Designing a minibinder for a Bacillaceae sterol-binding domain

A tyrosine, followed along its helix by two methionines, marks the site considered here on a sterol-binding domain-containing protein from Bacillaceae. Its ring offers a nonpolar face and a hydroxyl for hydrogen bonding. All structures are computed, and every change in binding is a model's prediction rather than a measurement.

The target sequence, possibly one domain of the protein, is: MTSAIENYTIQEISKKTATLMNEQPGPIKELGITYQFTIIDEDYAFQMHFDHGVVTVHEELSYEPACTLFLSGKSFKKLLIGQLNGTAAYMMGKLKVNGSLVHAIKMEGLLRQYELGRYFEK

The 92-residue starting binder is: MRVITARVNVRAVAAGDDVFTAKELILPIHIRIREDGKLVYDNPNRHEAPASIARSFLDQMKAVVREQIAKGKKFKLEIRYEGAGVVEEISN

Here is the predicted structure of the unmutated complex.
């Protein structure tokens, strides 16, 4: 399946993702954690704050994240739609992790479970 | 050459036993990455992972390194199991 995610800004993607997860909260029911995504080539960062079935997006970075992922916008889009091998990206330096590596691995699995690529149309 | 060193603290390993037996052990993992001898990544706040997750992650790292070596890339992975005195190494 070819996704048109490249036509979206990171801000649009983060908001759409949160909306979709909130509409199908089963996979996020157990989460009580804040992730940060720092998009290294766009001078942009945001947080996804999970609270037991609800996720909110925060650009003011007001939470202390348990896990911060540093990656390019291109890599972020691939990760989001399940097309980035996170371990390979980590070993190649395309993905850096500050904080909990376990939660970084779980985030990759969560994103694959949602199969988000089909929700980004031209 | 890219060199990845993973140090895994294995507390309850008996000699000769698989460090990833069914018991749910929490394993501290410290990752360092060097490129041509220069440290380019160091996670000083060690990760902690259940043994099953640690095993899966380490196995994935081995697969990635083997693939890169098969493609002619210069890669090395060293996994040190502290407490057991075991070292695994994959390199070209």
């Amino acid at each position: 399946m070819t996704s048109a995610i490249e036509n979206y800004t990171i801000q649009e993607i983060s908001k759409k993702t949160a909306t979709l997860m909130n509409e199908q909260p089963g996979p996020i029911k157990e989460l009580g954690i804040t992730y940060q995504f720092t998009i290294i080539d766009e001078d942009y960062a945001f947080q996804m704050h999970f609270d037991h079935g609800v996720v909110t997006v925060h650009e003011e970075l007001s939470y202390e994240p348990a896990c911060t992922l540093f990656l390019s916008g291109k890599s972020f889009k691939k990760l989001l739609i399940g097309q980035l091998n996170g371990t390979a990206a980590y070993m190649m330096g395309k993905l850096k992790v500050n904080g909990s590596l376990v939660h970084a691995i779980k985030m990759e699995g969560l994103l694959r479970q949602y199969e988000l690529g089909r929700y980004f149309e031209k | 050459m890219r060199v990845i060193t993973a140090r895994v603290n294995v507390r309850a390993v008996a000699a000769g036993d698989d460090v990833f037996t069914a018991k749910e052990l929490i394993l501290p993992i410290h990752i360092r990455i060097r490129e041509d001898g220069k440290l380019v990544y160091d996670n000083p706040n060690r990760h902690e992972a259940p043994a099953s997750i640690a095993r899966s992650f380490l196995d994935q790292m081995k697969a990635v390194v083997r693939e890169q070596i098969a493609k002619g890339k210069k890669f090395k992975l060293e996994i040190r199991y502290e407490g057991a005195g075991v070292v695994e190494e994959i390199s070209n």

At the start, the binder's strands and first helix meet target Tyr90, Met91 and Met92, and its helix also reaches target Thr87, Ala88, Leu101 and Ile105. Each candidate is made from, and compared with, the parent sequence, meaning the best design so far. Replacements are always in the binder.

What comes of changing threonine 5 to valine in the first strand and valine 64 to phenylalanine in the helix? Predicted affinity falls sharply. Val64 rests against target Ala88 and Met91, while Thr5 has no lasting contact. The candidate cannot be placed reliably on the target, and the two effects cannot be separated.

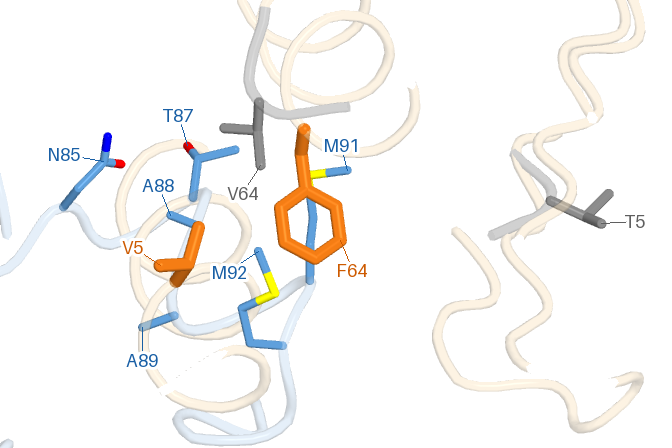
Valine 64 to phenylalanine and threonine 5 to valine, overlaid on the parent pose near target Ala88, Met91 and Met92, with old side chains gray, new ones orange and target residues blue. These views use one predicted model apiece and draw its polar contacts as dashes; the text follows the consensus of the predictions, so the two can differ.

How does the binder respond to alanine 12 to proline, histidine 47 to phenylalanine and glutamine 60 to lysine? It underperforms badly in silico. The model finds no dependable arrangement to succeed the one in which His47 touches target Ser100 and Gln60 hydrogen-bonds to target Thr87. Lysine may disrupt that bond, or proline may distort the first strand, away from the interface.

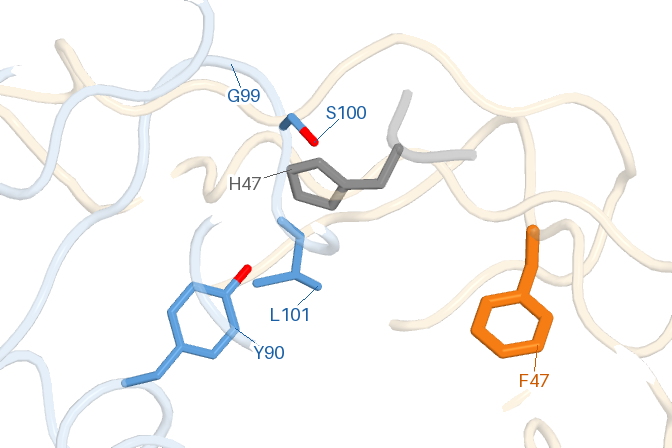
Histidine 47 to phenylalanine, overlaid on the parent pose near target Tyr90, Ser100 and Leu101.

What about isoleucine 33 to leucine and histidine 47 to tryptophan, in the second and third strands? The pair is predicted to destabilize the complex greatly. Trp47 trades target Ser100 for Leu101 and Val102, but the binder shifts. Position 33 loses its faint contact with target Tyr90 and Met91, Arg2 leaves Met91 and Met92, and Tyr41 stops packing against Tyr90. A local gain apparently comes at the expense of the wider fit.

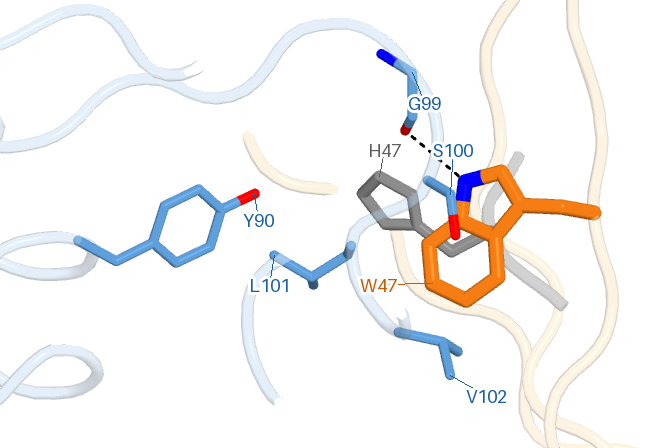
Histidine 47 to tryptophan, with target Tyr90, Leu101 and Val102.

Next, what follows from alanine 49 to methionine in the third strand and phenylalanine 75 to valine in the fourth? Predicted affinity rises, and this candidate becomes the parent sequence. Ala49 only grazes target Val102, whereas the long, flexible Met49 settles against both Leu101 and Val102. That nonpolar packing plausibly outweighs a weaker contact between position 75 and target Met92 and the loss of binder Tyr41's packing against Lys96, though neither replacement is tested alone.

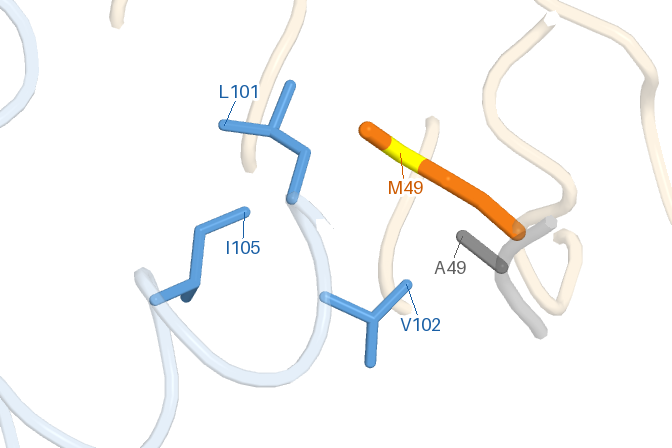
Alanine 49 to methionine, with target Leu101, Val102 and Ile105.

How does the helix take isoleucine 53 to aspartate, serine 56 to glutamate and valine 64 to phenylalanine? The candidate underperforms heavily in silico, with no trustworthy placement. In the parent sequence, Ile53 brushes target Val102, Ile105 and Lys106, Ser56 has no regular partner, and Val64 meets Thr87, Ala88 and Met91. An acid beside that largely nonpolar patch is one possible cause.

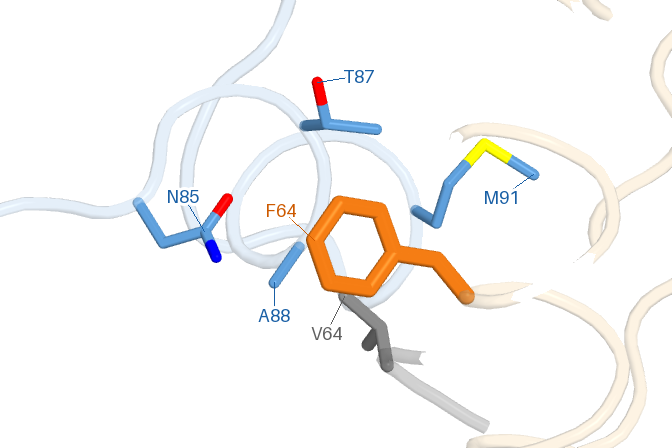
Valine 64 to phenylalanine, with target Thr87, Ala88 and Met91.

What happens with arginine 2 to lysine, isoleucine 33 to alanine and glutamine 68 to arginine? Predicted affinity drops steeply. Lys2 keeps neither arginine's hydrogen bond to the target Met91 backbone nor its contact with Met92. Ala33 no longer reaches Met91, and Arg68 only skims Met92, where glutamine packed. The binder moves, also loosening its hold on target Tyr90 and Leu101.

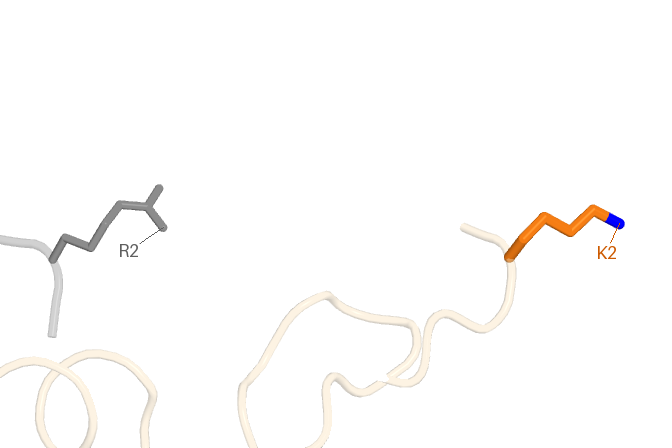
Arginine 2 to lysine, with the old binder overlaid on the new pose and no target residue near enough to draw.

What does isoleucine 31 to alanine do alone, in the second strand? It is predicted to destabilize the complex. Ile31 lies against target Tyr90, a contact the small alanine loses. The binder repositions, bringing Phe20 onto target Met91 and Met92 but breaking the packing of Tyr41 with Tyr90 and His47 with Leu101. The branched side chain seems to help seat the sheet.

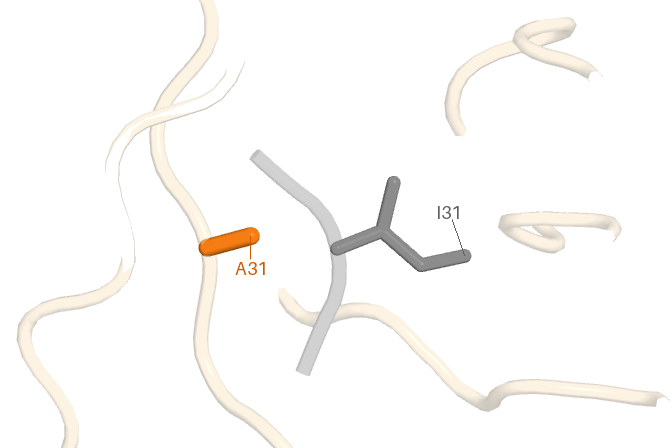
Isoleucine 31 to alanine, with the old binder overlaid on the new pose and no target residue in range.

And glutamine 68 to arginine by itself, in the helix? Predicted affinity falls a long way. Gln68 sits against target Met92, and with arginine the docking becomes uncertain. A longer, charged side chain may suit this nonpolar neighbor poorly, which could also contribute to the earlier result with Arg68.

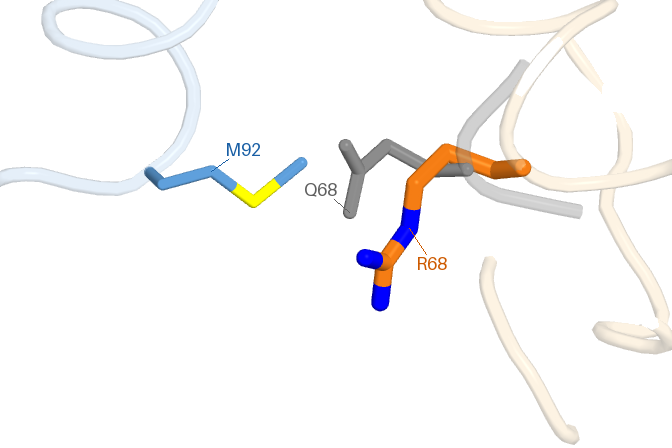
Glutamine 68 to arginine, with target Met92.

How do methionine 49 to leucine and, in a loop, lysine 73 to arginine fare? They underperform by a wide margin in silico, leaving no reliable binding geometry. Met49 covers target Leu101 and Val102, while Lys73 has no consistent contact. Branched leucine may lack methionine's reach and flexibility, but the contacts do not settle the cause.

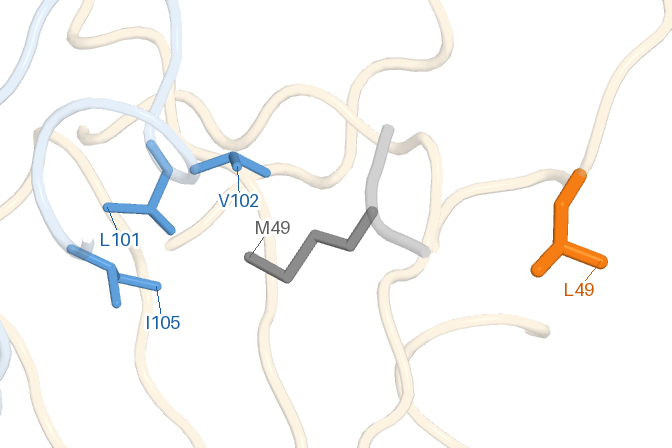
Methionine 49 to leucine, overlaid on the parent pose near target Leu101, Val102 and Ile105.

What results from arginine 2 to proline with isoleucine 31 to tyrosine? These are predicted to destabilize the complex severely. Pro2 gives up target Met91 and Met92, and Tyr31 gives up Tyr90. As with Ala31, the binder shifts and Phe20 meets the methionines, while other packing against Tyr90, Leu101 and Met92 disappears. Shape may matter more than bulk at position 31, although proline could share the blame.

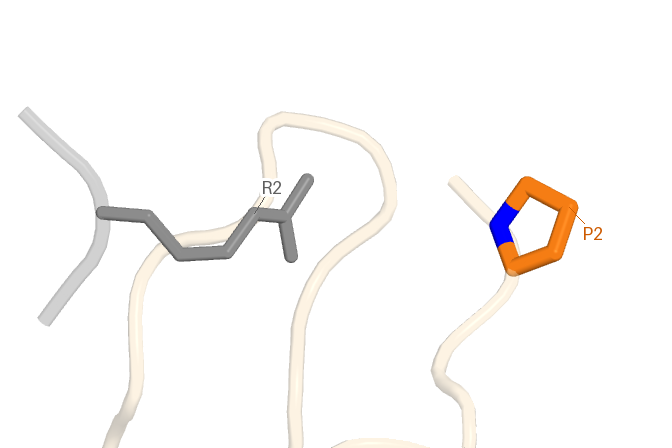
Arginine 2 to proline, with the old binder overlaid on the new pose and no target residue close enough to show.

What if the helix carries phenylalanine 57 to tyrosine and glutamine 60 to tyrosine? Predicted affinity plunges, and the model cannot settle on a placement. Phe57 nestles among target Thr87, Tyr90, Leu101 and Ile105, where an added hydroxyl may be costly to bury. A ring at position 60 may also spoil glutamine's hydrogen bond to Thr87.

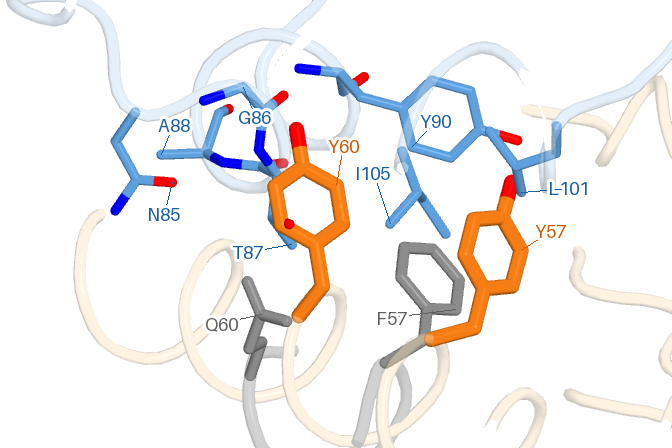
Phenylalanine 57 to tyrosine and glutamine 60 to tyrosine, overlaid on the parent pose near target Thr87, Tyr90, Leu101 and Ile105.

What is the effect of valine 65 to alanine, also in the helix? The candidate outperforms the parent sequence in silico and takes its place. Both side chains just brush target Met91, but binder Ile53 now packs against target Val102. Alanine favors helices and may let this one sit better, though the local contacts offer little explanation.

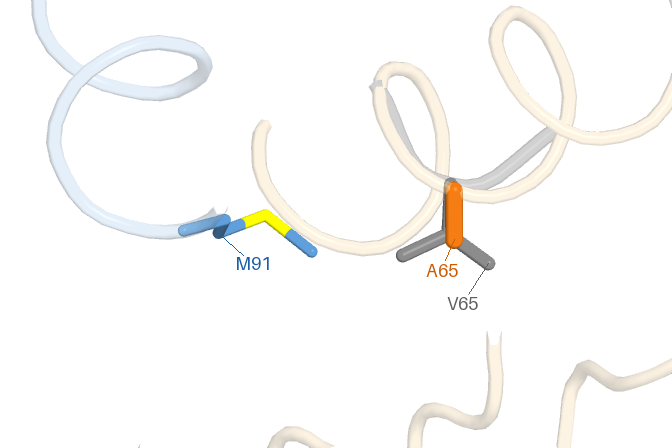
Valine 65 to alanine, with target Met91.

How does the second strand respond to isoleucine 29 to glutamate and isoleucine 33 to asparagine? Predicted affinity falls markedly. Position 29 loses target Tyr90, and position 33 its light touch on Met92 and Gly93. As the binder shifts, Ile31 also leaves Tyr90. Polar side chains probably make a poor cover for this greasy surface.

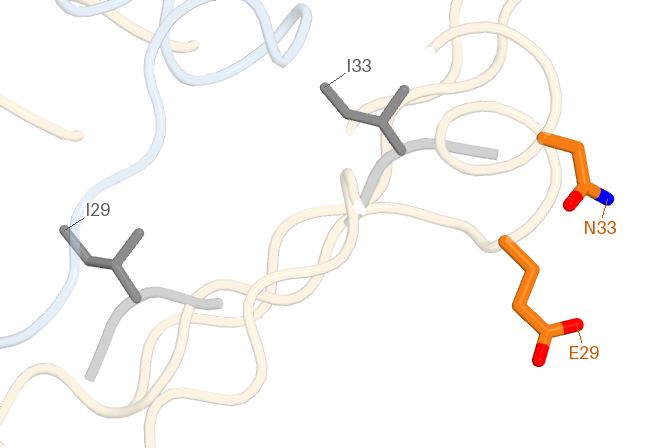
Isoleucine 33 to asparagine and isoleucine 29 to glutamate, with the old binder overlaid on the new pose and no target residue in range.

What about isoleucine 31 to threonine, phenylalanine 57 to proline and glutamine 60 to alanine? Together they are predicted to destabilize the complex strongly, and no credible pose emerges. They remove the isoleucine against target Tyr90 and Met91, the ring between Tyr90 and Leu101, and the amide bonded to Thr87. Proline may also kink the helix.

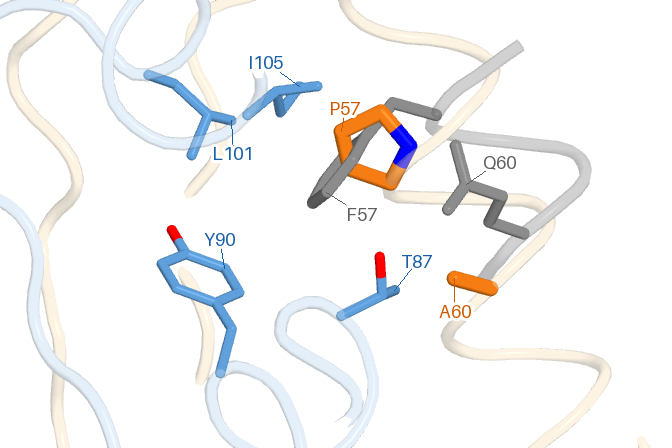
Phenylalanine 57 to proline and glutamine 60 to alanine, overlaid on the parent pose near target Thr87, Tyr90, Leu101 and Ile105.

Where do phenylalanine 57 to leucine, valine 64 to alanine and alanine 65 to lysine lead? The candidate underperforms greatly in silico, and its position on the target is unresolved. Smaller side chains may leave gaps beside target Tyr90 and Leu101 at position 57, and beside Ala88 and Met91 at position 64. Lys65 also brings a charge near Met91.

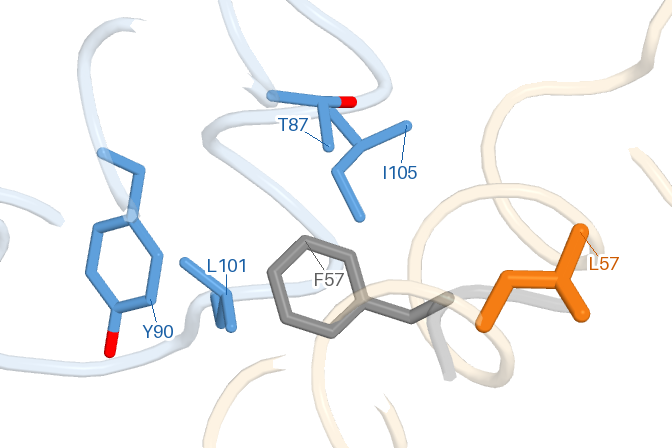
Phenylalanine 57 to leucine, overlaid on the parent pose near target Thr87, Tyr90, Leu101 and Ile105.

What comes of histidine 47 to phenylalanine, valine 64 to phenylalanine and, in the fifth strand, valine 86 to isoleucine? The set is predicted to stabilize the complex and is carried forward. His47, by now hydrogen-bonded to target Tyr90 and touching Leu101, gives way to a ring against Tyr90, Val97 and Leu101, while binder Asn45 takes up bonding to Tyr90. Phe64 keeps Ala88 and Met91 and exchanges Thr87 for Met92, which binder Gln68 releases. Binder Ala6 gains Met91, and position 86 stays out of contact. Broader nonpolar coverage probably helps. Both phenylalanines appeared in poorer candidates, so their value seems to depend on the accompanying sequence.

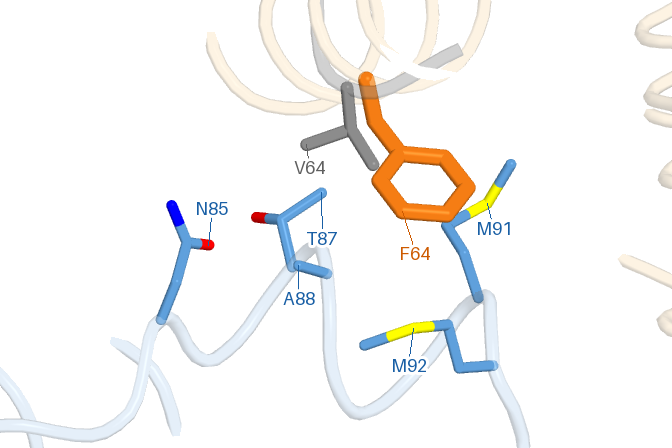
Valine 64 to phenylalanine, with target Ala88, Met91 and Met92.

This candidate is the best overall, far outperforming the start in silico, with a confidently predicted interface. It carries Phe47, Met49, Phe64, Ala65, Val75 and Ile86.

Its sequence is: MRVITARVNVRAVAAGDDVFTAKELILPIHIRIREDGKLVYDNPNRFEMPASIARSFLDQMKAFAREQIAKGKKVKLEIRYEGAGIVEEISN

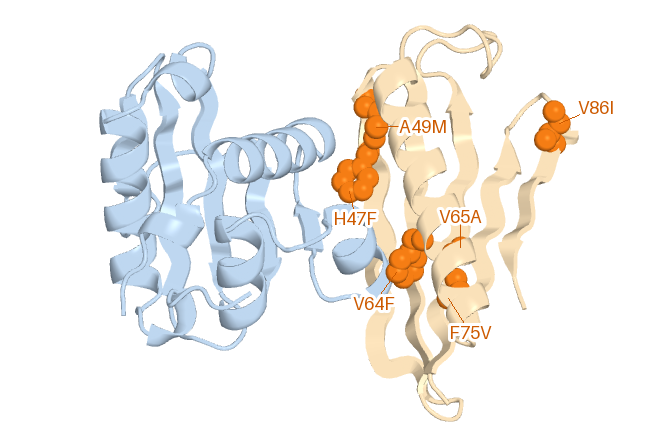
The final complex, with the target pale blue, the binder pale orange and side chains that differ from the start as orange spheres.

The predictions favor a broad nonpolar cover for target Tyr90, Met91, Met92 and Leu101. On the binder's sheet, that means isoleucines at 29, 31 and 33, phenylalanine at 47 and a flexible methionine at 49. On its helix, it means phenylalanines at 57 and 64, Met61 against target Met91, Ile53 against Val102 and a small residue at 65. The favored polar partners are binder Gln60 for target Thr87, Asn45 for Tyr90 and the Val97 backbone, and Arg2 for the backbone at the methionines, now that of Met92.

The predictions disfavor alanine at 31 and arginine at 68, each tested alone. Less certainly, because they come in combinations, they argue against new charges on the nonpolar face, prolines in strands or the helix, and replacing Arg2, Phe57 or Gln60.